# Substitutions in a nanobody designed against UPF0102 protein AUC69_00115

The target was UPF0102 protein AUC69_00115, from Alphaproteobacteria: MRAARTRAYRRGVFAERLAAALFRLKGYAIVARRYKTPVGEIDLVALRNRSLAFVEVKRRKSQDDAAWTLPTRQRRRIVRAAQYWLASHPEFAGYDMRFDVVLTAPWTWPRHLENAFPV

The starting nanobody, numbered sequentially along its chain, was: QVQLQESGGGLVQPGGSLRLSCAASGGTFGDATMSWVRQAPGEGREWVSSIVLRPDMPFYADSVKGRFTIARDNVKNTLYLLMDSLKSDDTAVYYCAKYEFSRMKWTPSHWGQGTQVTVSS

Computed backbone of the complex, before any changes:
């Protein structure tokens, strides 16, 4: 039980580091990682050209699935978590923002899904 | 369409206290972030405090931290700002604002008309 949770934690950290690197290569600044809120964590917050991306990193066994989904409850949680971050960073009021997903899997390139869902 | 109305402003001496209220009509606060923003004469608007709901978590500007308390009453659909240890620098019109995601932006969707707070001896 504890060993399995530790391996899952390490895999999550690695996937998030890959996503952060991808965003940096695309010219984003990473302004927060694993930001904790009362309703859960935000994996990454990235900034470019007065635009914020709230990023969910999803690790999968493979990229073979024809479609991916993010349940309505999880989308609402991510939107709610972003409110906490924004409330503590009033300097970004009025910026454009979106909700992105990065899909990772072993031995594959990460897939960056911009505007993965609306608010 | 929700409408916001602030009240509770007035004239107070330094070190005094005030409680501002912001009542919503024609709607509710919902799960929106509610904020207090102030504007002193001849200056731009300055963020004072916000509260994110369910679960509630308050946030404060450094200039008011420890002196002001933001709170809400869900039954009365009212936002409060309890201001203690007031200073002359706190003199401003105080606005209540409702922040929502709108058109891919995080912006105040609704503002009140403001309530004047004046701190002078």
């Amino acid at each position: 039980m504890r060993a399995a949770r530790t391996r899952a934690y390490r895999r999550g950290v690695f996937a998030e580091r890959l996503a952060a690197a991808l965003f940096r290569l695309k010219g984003y600044a990473i302004v927060a990682r694993r930001y904790k809120t009362p309703v859960g964590e935000i994996d990454l917050v990235a900034l470019r050209n007065r635009s914020l991306a709230f990023v969910e990193v999803k690790r999968r066994k493979s990229q073979d699935d024809a479609a991916w989904t993010l349940p309505t409850r999880q989308r609402r949680r991510i939107v709610r978590a972003a409110q906490y971050w924004l409330a503590s960073h009033p300097e970004f009021a009025g910026y454009d923002m979106r909700f992105d997903v990065v899909l990772t899997a072993p031995w594959t390139w990460p897939r960056h899904l911009e505007n993965a869902f609306p608010v | 369409q929700v409408q916001l109305q602030e009240s509770g402003g007035g004239l107070v001496q330094p070190g005094g206290s005030l409680r501002l209220s912001c009542a919503a009509s024609g709607g509710t606060f919902g799960d929106a972030t509610m904020s207090w923003v102030r504007q002193a004469p001849g200056e731009g608007r300055e963020w004072v405090s916000s509260i994110v709901l369910r679960p509630d978590m308050p946030f404060y500007a450094d200039s008011v931290k420890g002196r002001f308390t933001i709170a809400r009453d869900n039954v009365k659909n009212t936002l409060y700002l309890l201001m203690d240890s007031l200073k002359s620098d706190d003199t401003a019109v105080y606005y209540c604002a409702k922040y929502e995601f709108s058109r891919m932006k995080w912006t105040p969707s609704h503002w009140g008309q403001g309530t004047q707070v004046t701190v002078s001896s």

All structures and binding effects described here were computed rather than measured.

Variant 1. Pro55→Gly, in the binder's CDR2, made predicted binding much weaker. Proline had rested against target Pro38 and hydrogen-bonded through its backbone to target Tyr84, whereas the variant could not be placed reliably. Trading a rigid ring for flexible glycine probably cost both packing and loop shape. The starting design remained the incumbent, the best so far.

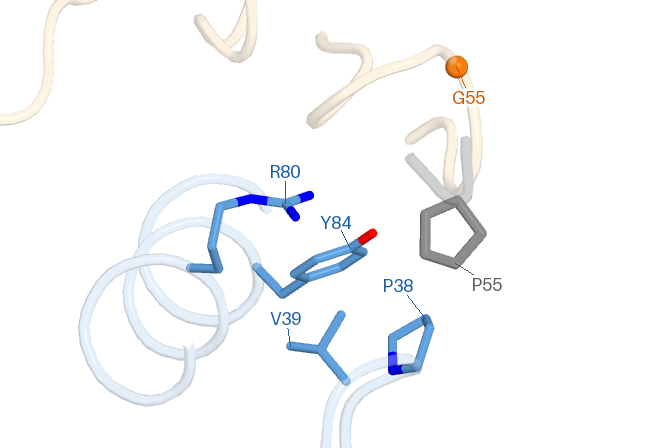
Pro55→Gly laid onto the incumbent's pose, with the old side chain gray, the new residue orange, and target Pro38, Val39, Arg80 and Tyr84 blue. Here and below, any dashes link polar atoms that lie close in one sampled model; some don't hold up in repeat predictions, and the text doesn't count them.

Variant 2. Arg54→Tyr and Phe59→Asn, both in CDR2, were together predicted to be deleterious. Position 54 exchanged its backbone hydrogen bond to target Arg80 for packing, and position 59 left target Ala87 and Ser88 to hydrogen-bond with Tyr84. The binder's framework Trp47 took up Ala87 and Ser88, but its Pro55 lost hold of target Pro38 and Tyr84. That rearrangement may explain the setback, and neither substitution was kept.

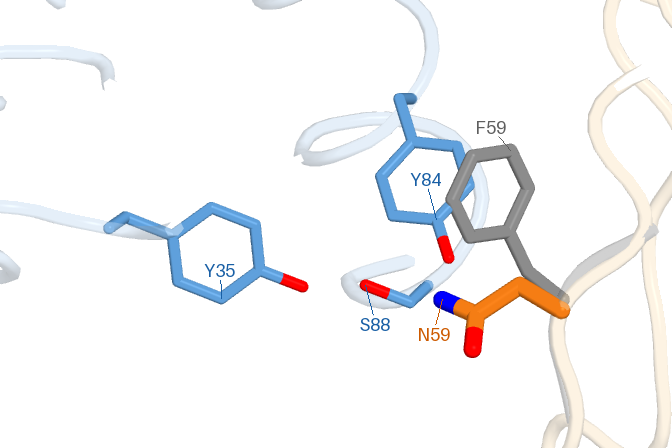
Phe59→Asn near target Tyr35, Tyr84 and Ser88, with the old binder laid onto the new pose.

Variant 3. With Phe101→Gly in CDR3, the nanobody was expected to be a much weaker binder. The ring had lain against target Val79, Gln83, Leu86, Met97, Phe99 and Val119, and no convincing complex emerged without it. Glycine presumably left this largely hydrophobic patch uncovered, and Phe101 stayed.

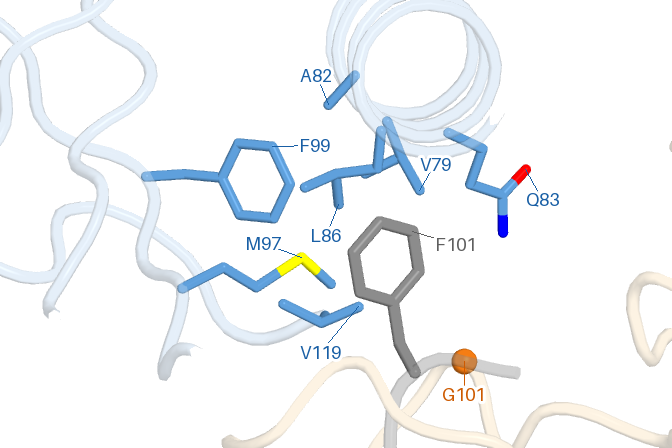
Phe101→Gly among target Val79, Leu86, Met97, Phe99 and Val119.

Variant 4. Combining Arg54→Asp in CDR2 with Lys105→Arg in CDR3 was predicted to be neutral. Asp54 preserved the backbone hydrogen bond to target Arg80, which also gained a salt bridge with binder Asp31. Arg105, still positive, kept the salt bridge to target Asp96 and added a hydrogen bond to the backbone of target Gly94. The extra contacts brought no evident advantage, so the incumbent stood.

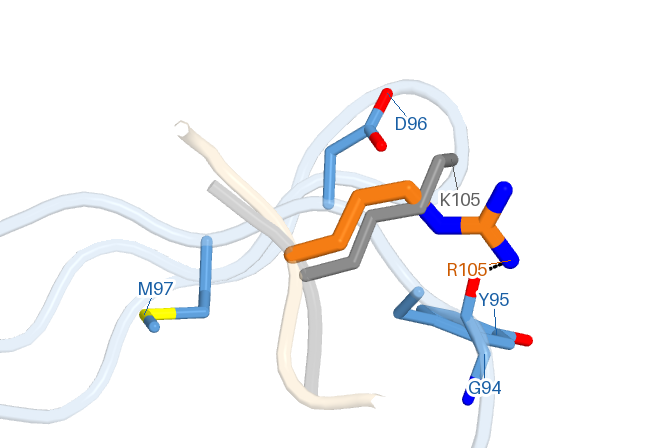
Lys105→Arg beside target Gly94, Tyr95, Asp96 and Met97.

Variant 5. Pro55→Ile in CDR2 and Met104→His in CDR3 gave far weaker predicted binding and were discarded. In the incumbent, Pro55 met target Pro38 and Tyr84, while Met104 paired backbones with target Met97 and touched Arg98. The variant had no dependable binding mode. Losing proline could have been enough, as variant 1 suggested, leaving histidine's effect unknown.

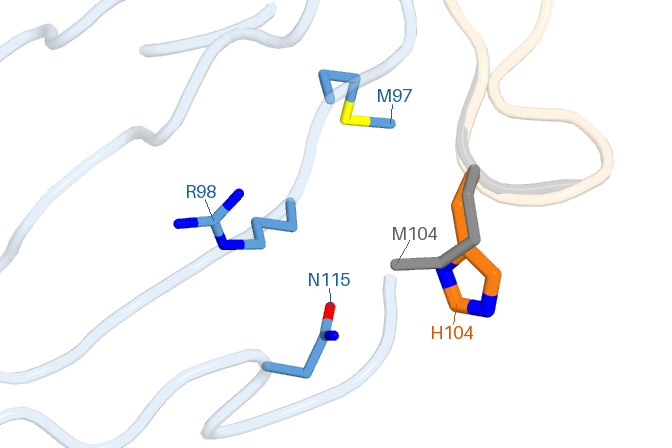
Met104→His with target Met97, Arg98 and Asn115.

Variant 6. The CDR3 pair Tyr99→Phe and Phe101→Trp was predicted to be beneficial. Trp101 retained the old ring's partners and also reached target Ala82, while binder Met104 gained packing against target Phe99 and Pro118. The binder's own residue 99 went from grazing target Ala93 to having no consistent contact. Fuller coverage of the hydrophobic patch by the larger indole was a plausible cause, although neither substitution was tested alone. Both entered the new incumbent.

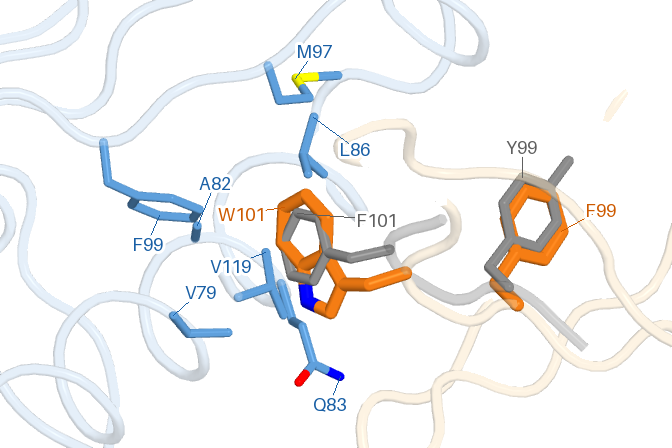
Binder Phe101→Trp and Tyr99→Phe with target Val79, Ala82, Leu86, Met97 and Phe99.

Variant 7. After Ala32→Leu in CDR1 and Val52→Ile in CDR2, predicted binding was much weaker. Ala32 had only brushed target Gln83, and Val52 had sat against target Gln83 and Tyr84. Added bulk may have crowded this helix, but there was no trustworthy complex to confirm it. Both were dropped.

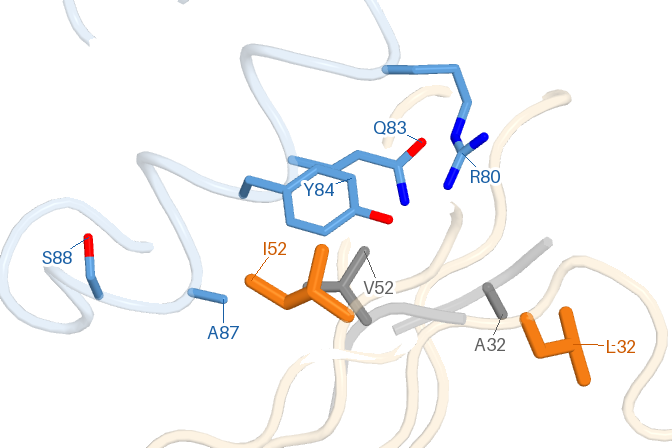
Val52→Ile and Ala32→Leu laid onto the incumbent's pose, near target Arg80, Gln83 and Tyr84.

Variant 8. Ser50→Gly with Arg54→Ser, both in CDR2, was predicted to be strongly deleterious and was set aside. Ser50 had scarcely reached target Ala87, and Arg54 had used its backbone to bond to target Arg80. These modest contacts did not explain why the variant found no reliable placement.

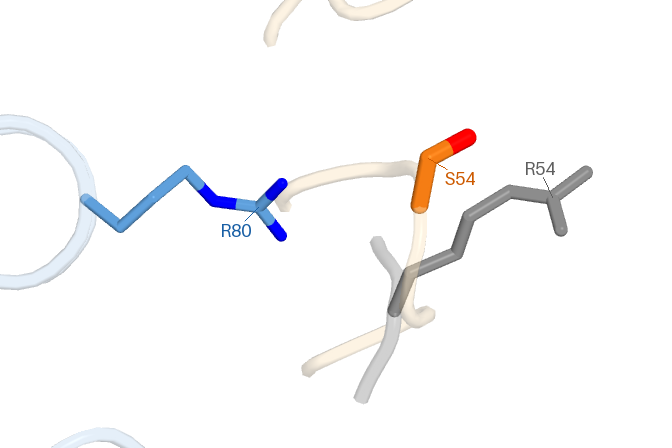
Arg54→Ser next to target Arg80.

Variant 9. A nanobody carrying Phe59→Ile in CDR2 and Trp106→Phe in CDR3 was expected to be a far weaker binder. Phe59 had covered target Tyr84, Ala87 and Ser88; Trp106 had leaned on target Gln83 and Leu86 and shared a backbone hydrogen bond with Gly94. The variant's position was uncertain, perhaps because two supports along one helix shrank at once. The incumbent was retained.

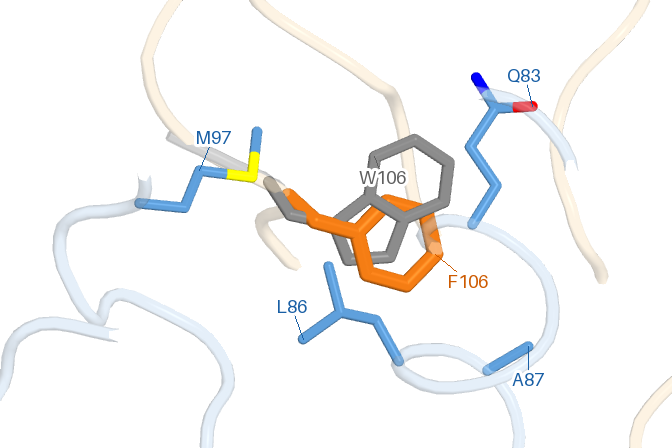
Trp106→Phe with target Gln83, Leu86, Ala87 and Met97.

Variant 10. Met104→Tyr in CDR3 left predicted binding about the same. Tyrosine lost methionine's packing against target Met97, Phe99, Pro118 and Val119 but maintained the backbone hydrogen bond with Met97. This suggested that the main chain mattered more here than the side chain. Met104 stayed.

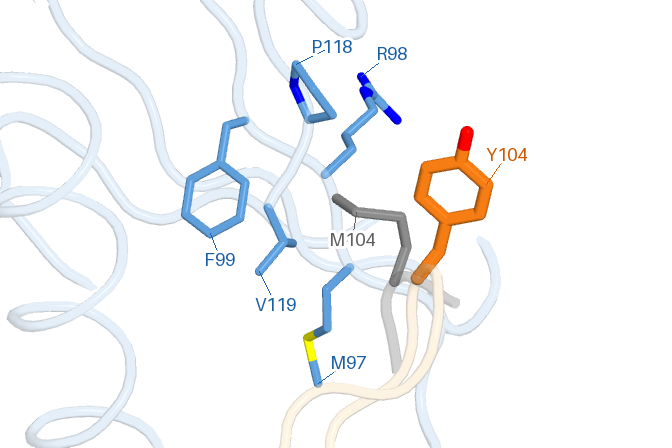
Met104→Tyr near target Met97, Arg98, Phe99, Pro118 and Val119.

Variant 11. Arg54→Glu in CDR2 and Trp106→Tyr in CDR3 made predicted binding stronger. Tyr106 still lay against target Gln83 and Leu86, giving up the backbone bond to Gly94 and forming a hydrogen bond to Gln83. Glu54 kept the backbone bond to target Arg80, which gained a salt bridge with binder Asp31. An acid may suit the surroundings of Arg80, but the same bridge had appeared in neutral variant 4, so it was unlikely to be the whole explanation. Both substitutions were carried forward, their separate contributions unresolved.

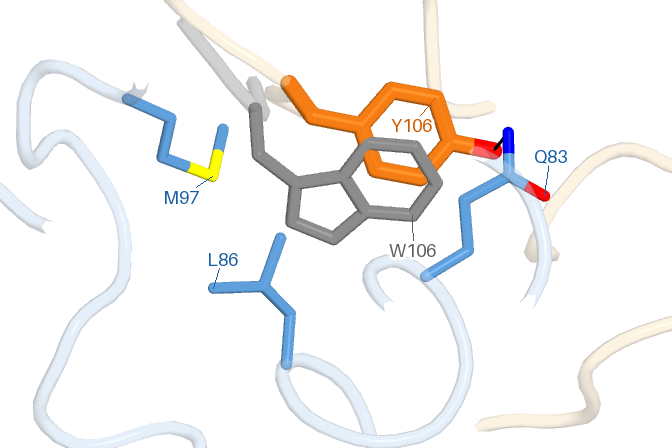
Trp106→Tyr beside target Gln83, Leu86 and Met97.

Variant 12. Met57→Tyr in CDR2 was expected to yield a stronger binder. Both side chains contacted target Pro38 and Tyr84, so the gain probably lay in the quality of packing: a flat aromatic ring can fit well against proline and tyrosine, and has less flexibility to lose than methionine. This variant became the incumbent.

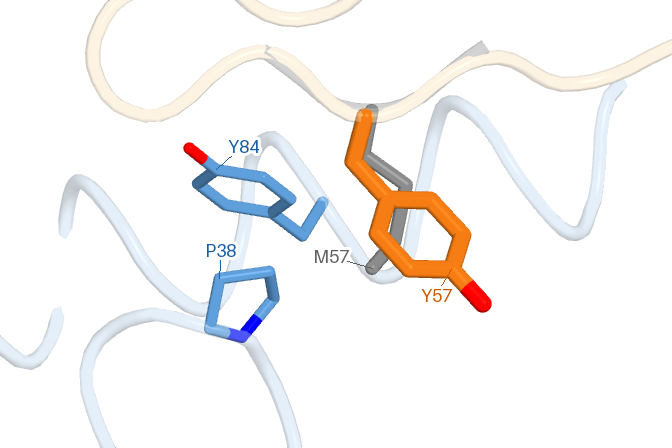
Met57→Tyr with target Pro38 and Tyr84.

Variant 13. Trp101→Val in CDR3 was predicted to be deleterious. Valine still reached target Val79, Met97 and Phe99 and picked up Gln83, but lost Val119. Nearby, binder Lys105 lost a hydrogen bond to target Gly94, and binder Tyr106 stopped packing against Gln83. The smaller side chain probably filled the patch less well and shifted the loop. Trp101 was kept.

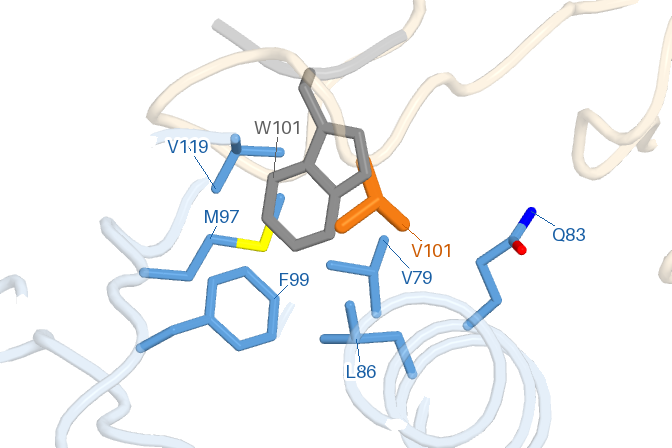
Trp101→Val among target Val79, Gln83, Met97, Phe99 and Val119, with the old binder laid onto the new pose.

Variant 14. With Pro55→Tyr in CDR2, predicted binding became much weaker. Proline had nestled against target Pro38, Val39 and Tyr84, and its replacement left no credible complex. Since glycine, isoleucine and tyrosine variants all fared similarly, the site appeared to need proline's compact shape and backbone constraint. The incumbent stood.

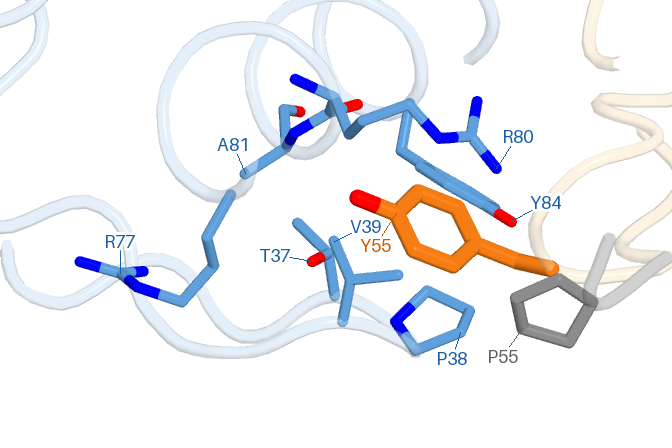
Pro55→Tyr laid onto the incumbent's pose, near target Pro38, Val39, Arg80 and Tyr84.

Variant 15. Glu54→Asp and Tyr57→Arg, both in CDR2, were jointly predicted to be neutral. Asp54 conserved the charge and the backbone bond to target Arg80. Arg57 lay against target Pro38 and Tyr84, its long chain and flat guanidinium group perhaps standing in for the ring. Neither was adopted.

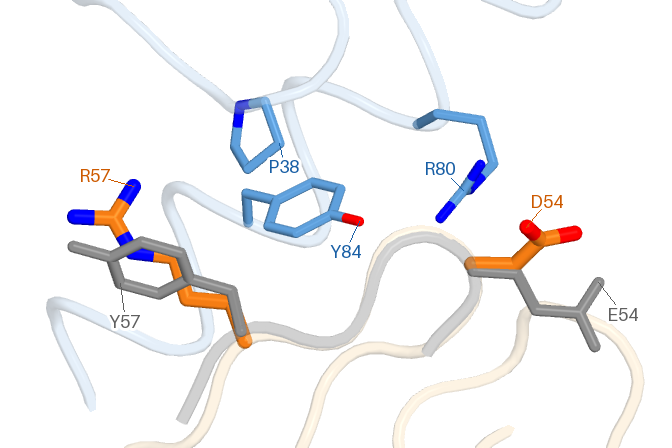
Tyr57→Arg and Glu54→Asp with target Pro38, Arg80 and Tyr84.

Variant 16. Trp101→Phe and Thr107→Gln in CDR3 were predicted to be strongly deleterious and were not kept. Phe101 gained target Ala82, Gln83 and Leu86 but lost target Phe99, while position 107 only skimmed target Gly94 before and after. Binder Asp31 also lost its salt bridge and packing with target Arg80. These losses may have contributed, but the contacts did not fully explain so large a drop.

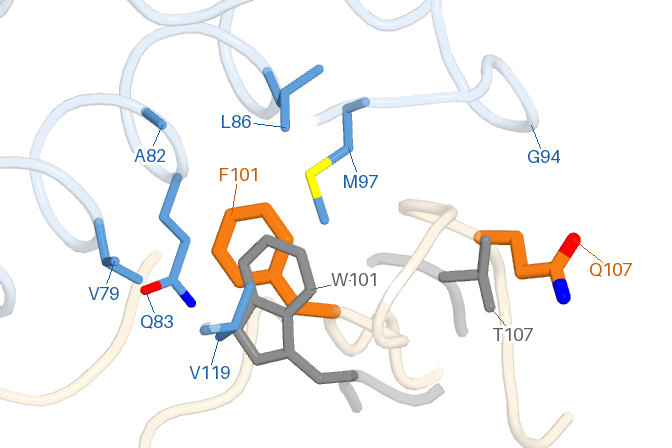
Trp101→Phe and Thr107→Gln with target Val79, Gln83, Leu86, Gly94 and Met97.

The best design overall was variant 12, with far stronger predicted binding than the start and a confidently modelled interface. It carried Arg54→Glu, Met57→Tyr, Tyr99→Phe, Phe101→Trp and Trp106→Tyr: QVQLQESGGGLVQPGGSLRLSCAASGGTFGDATMSWVRQAPGEGREWVSSIVLEPDYPFYADSVKGRFTIARDNVKNTLYLLMDSLKSDDTAVYYCAKFEWSRMKYTPSHWGQGTQVTVSS

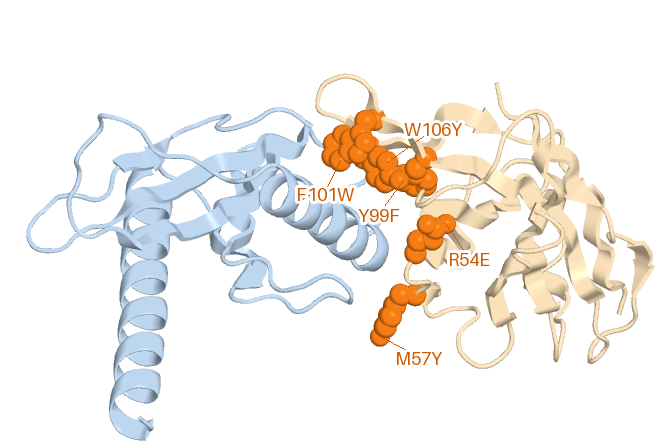
The final complex, with the target pale blue, the binder pale orange and the side chains that differ from the start as orange spheres.

Against this target, the predictions favored two anchors on the binder. One was tryptophan at 101, covering the hydrophobic patch of target Val79, Met97, Phe99 and Val119. The other was proline at 55, fitted against target Pro38, Val39 and Tyr84. Beside it, position 57 did better with tyrosine than methionine, and arginine was tolerated alongside Asp54. The preferred design also set Val52, Phe59 and Tyr106 along the target helix from Gln83 to Ser88.

Polar contacts completed the favored interface: binder Asp31 paired with target Arg80, and a positive side chain at binder 105 with target Asp96. Binder positions 54 and 104 supplied backbone hydrogen bonds and allowed some variety, with either acid at 54 and methionine or tyrosine at 104. The predictions argued most clearly against replacing Pro55 or shrinking residue 101. On the evidence of paired substitutions only, they also disfavored enlarging 32 and 52, removing the ring at 59, and combining Gly50 with Ser54.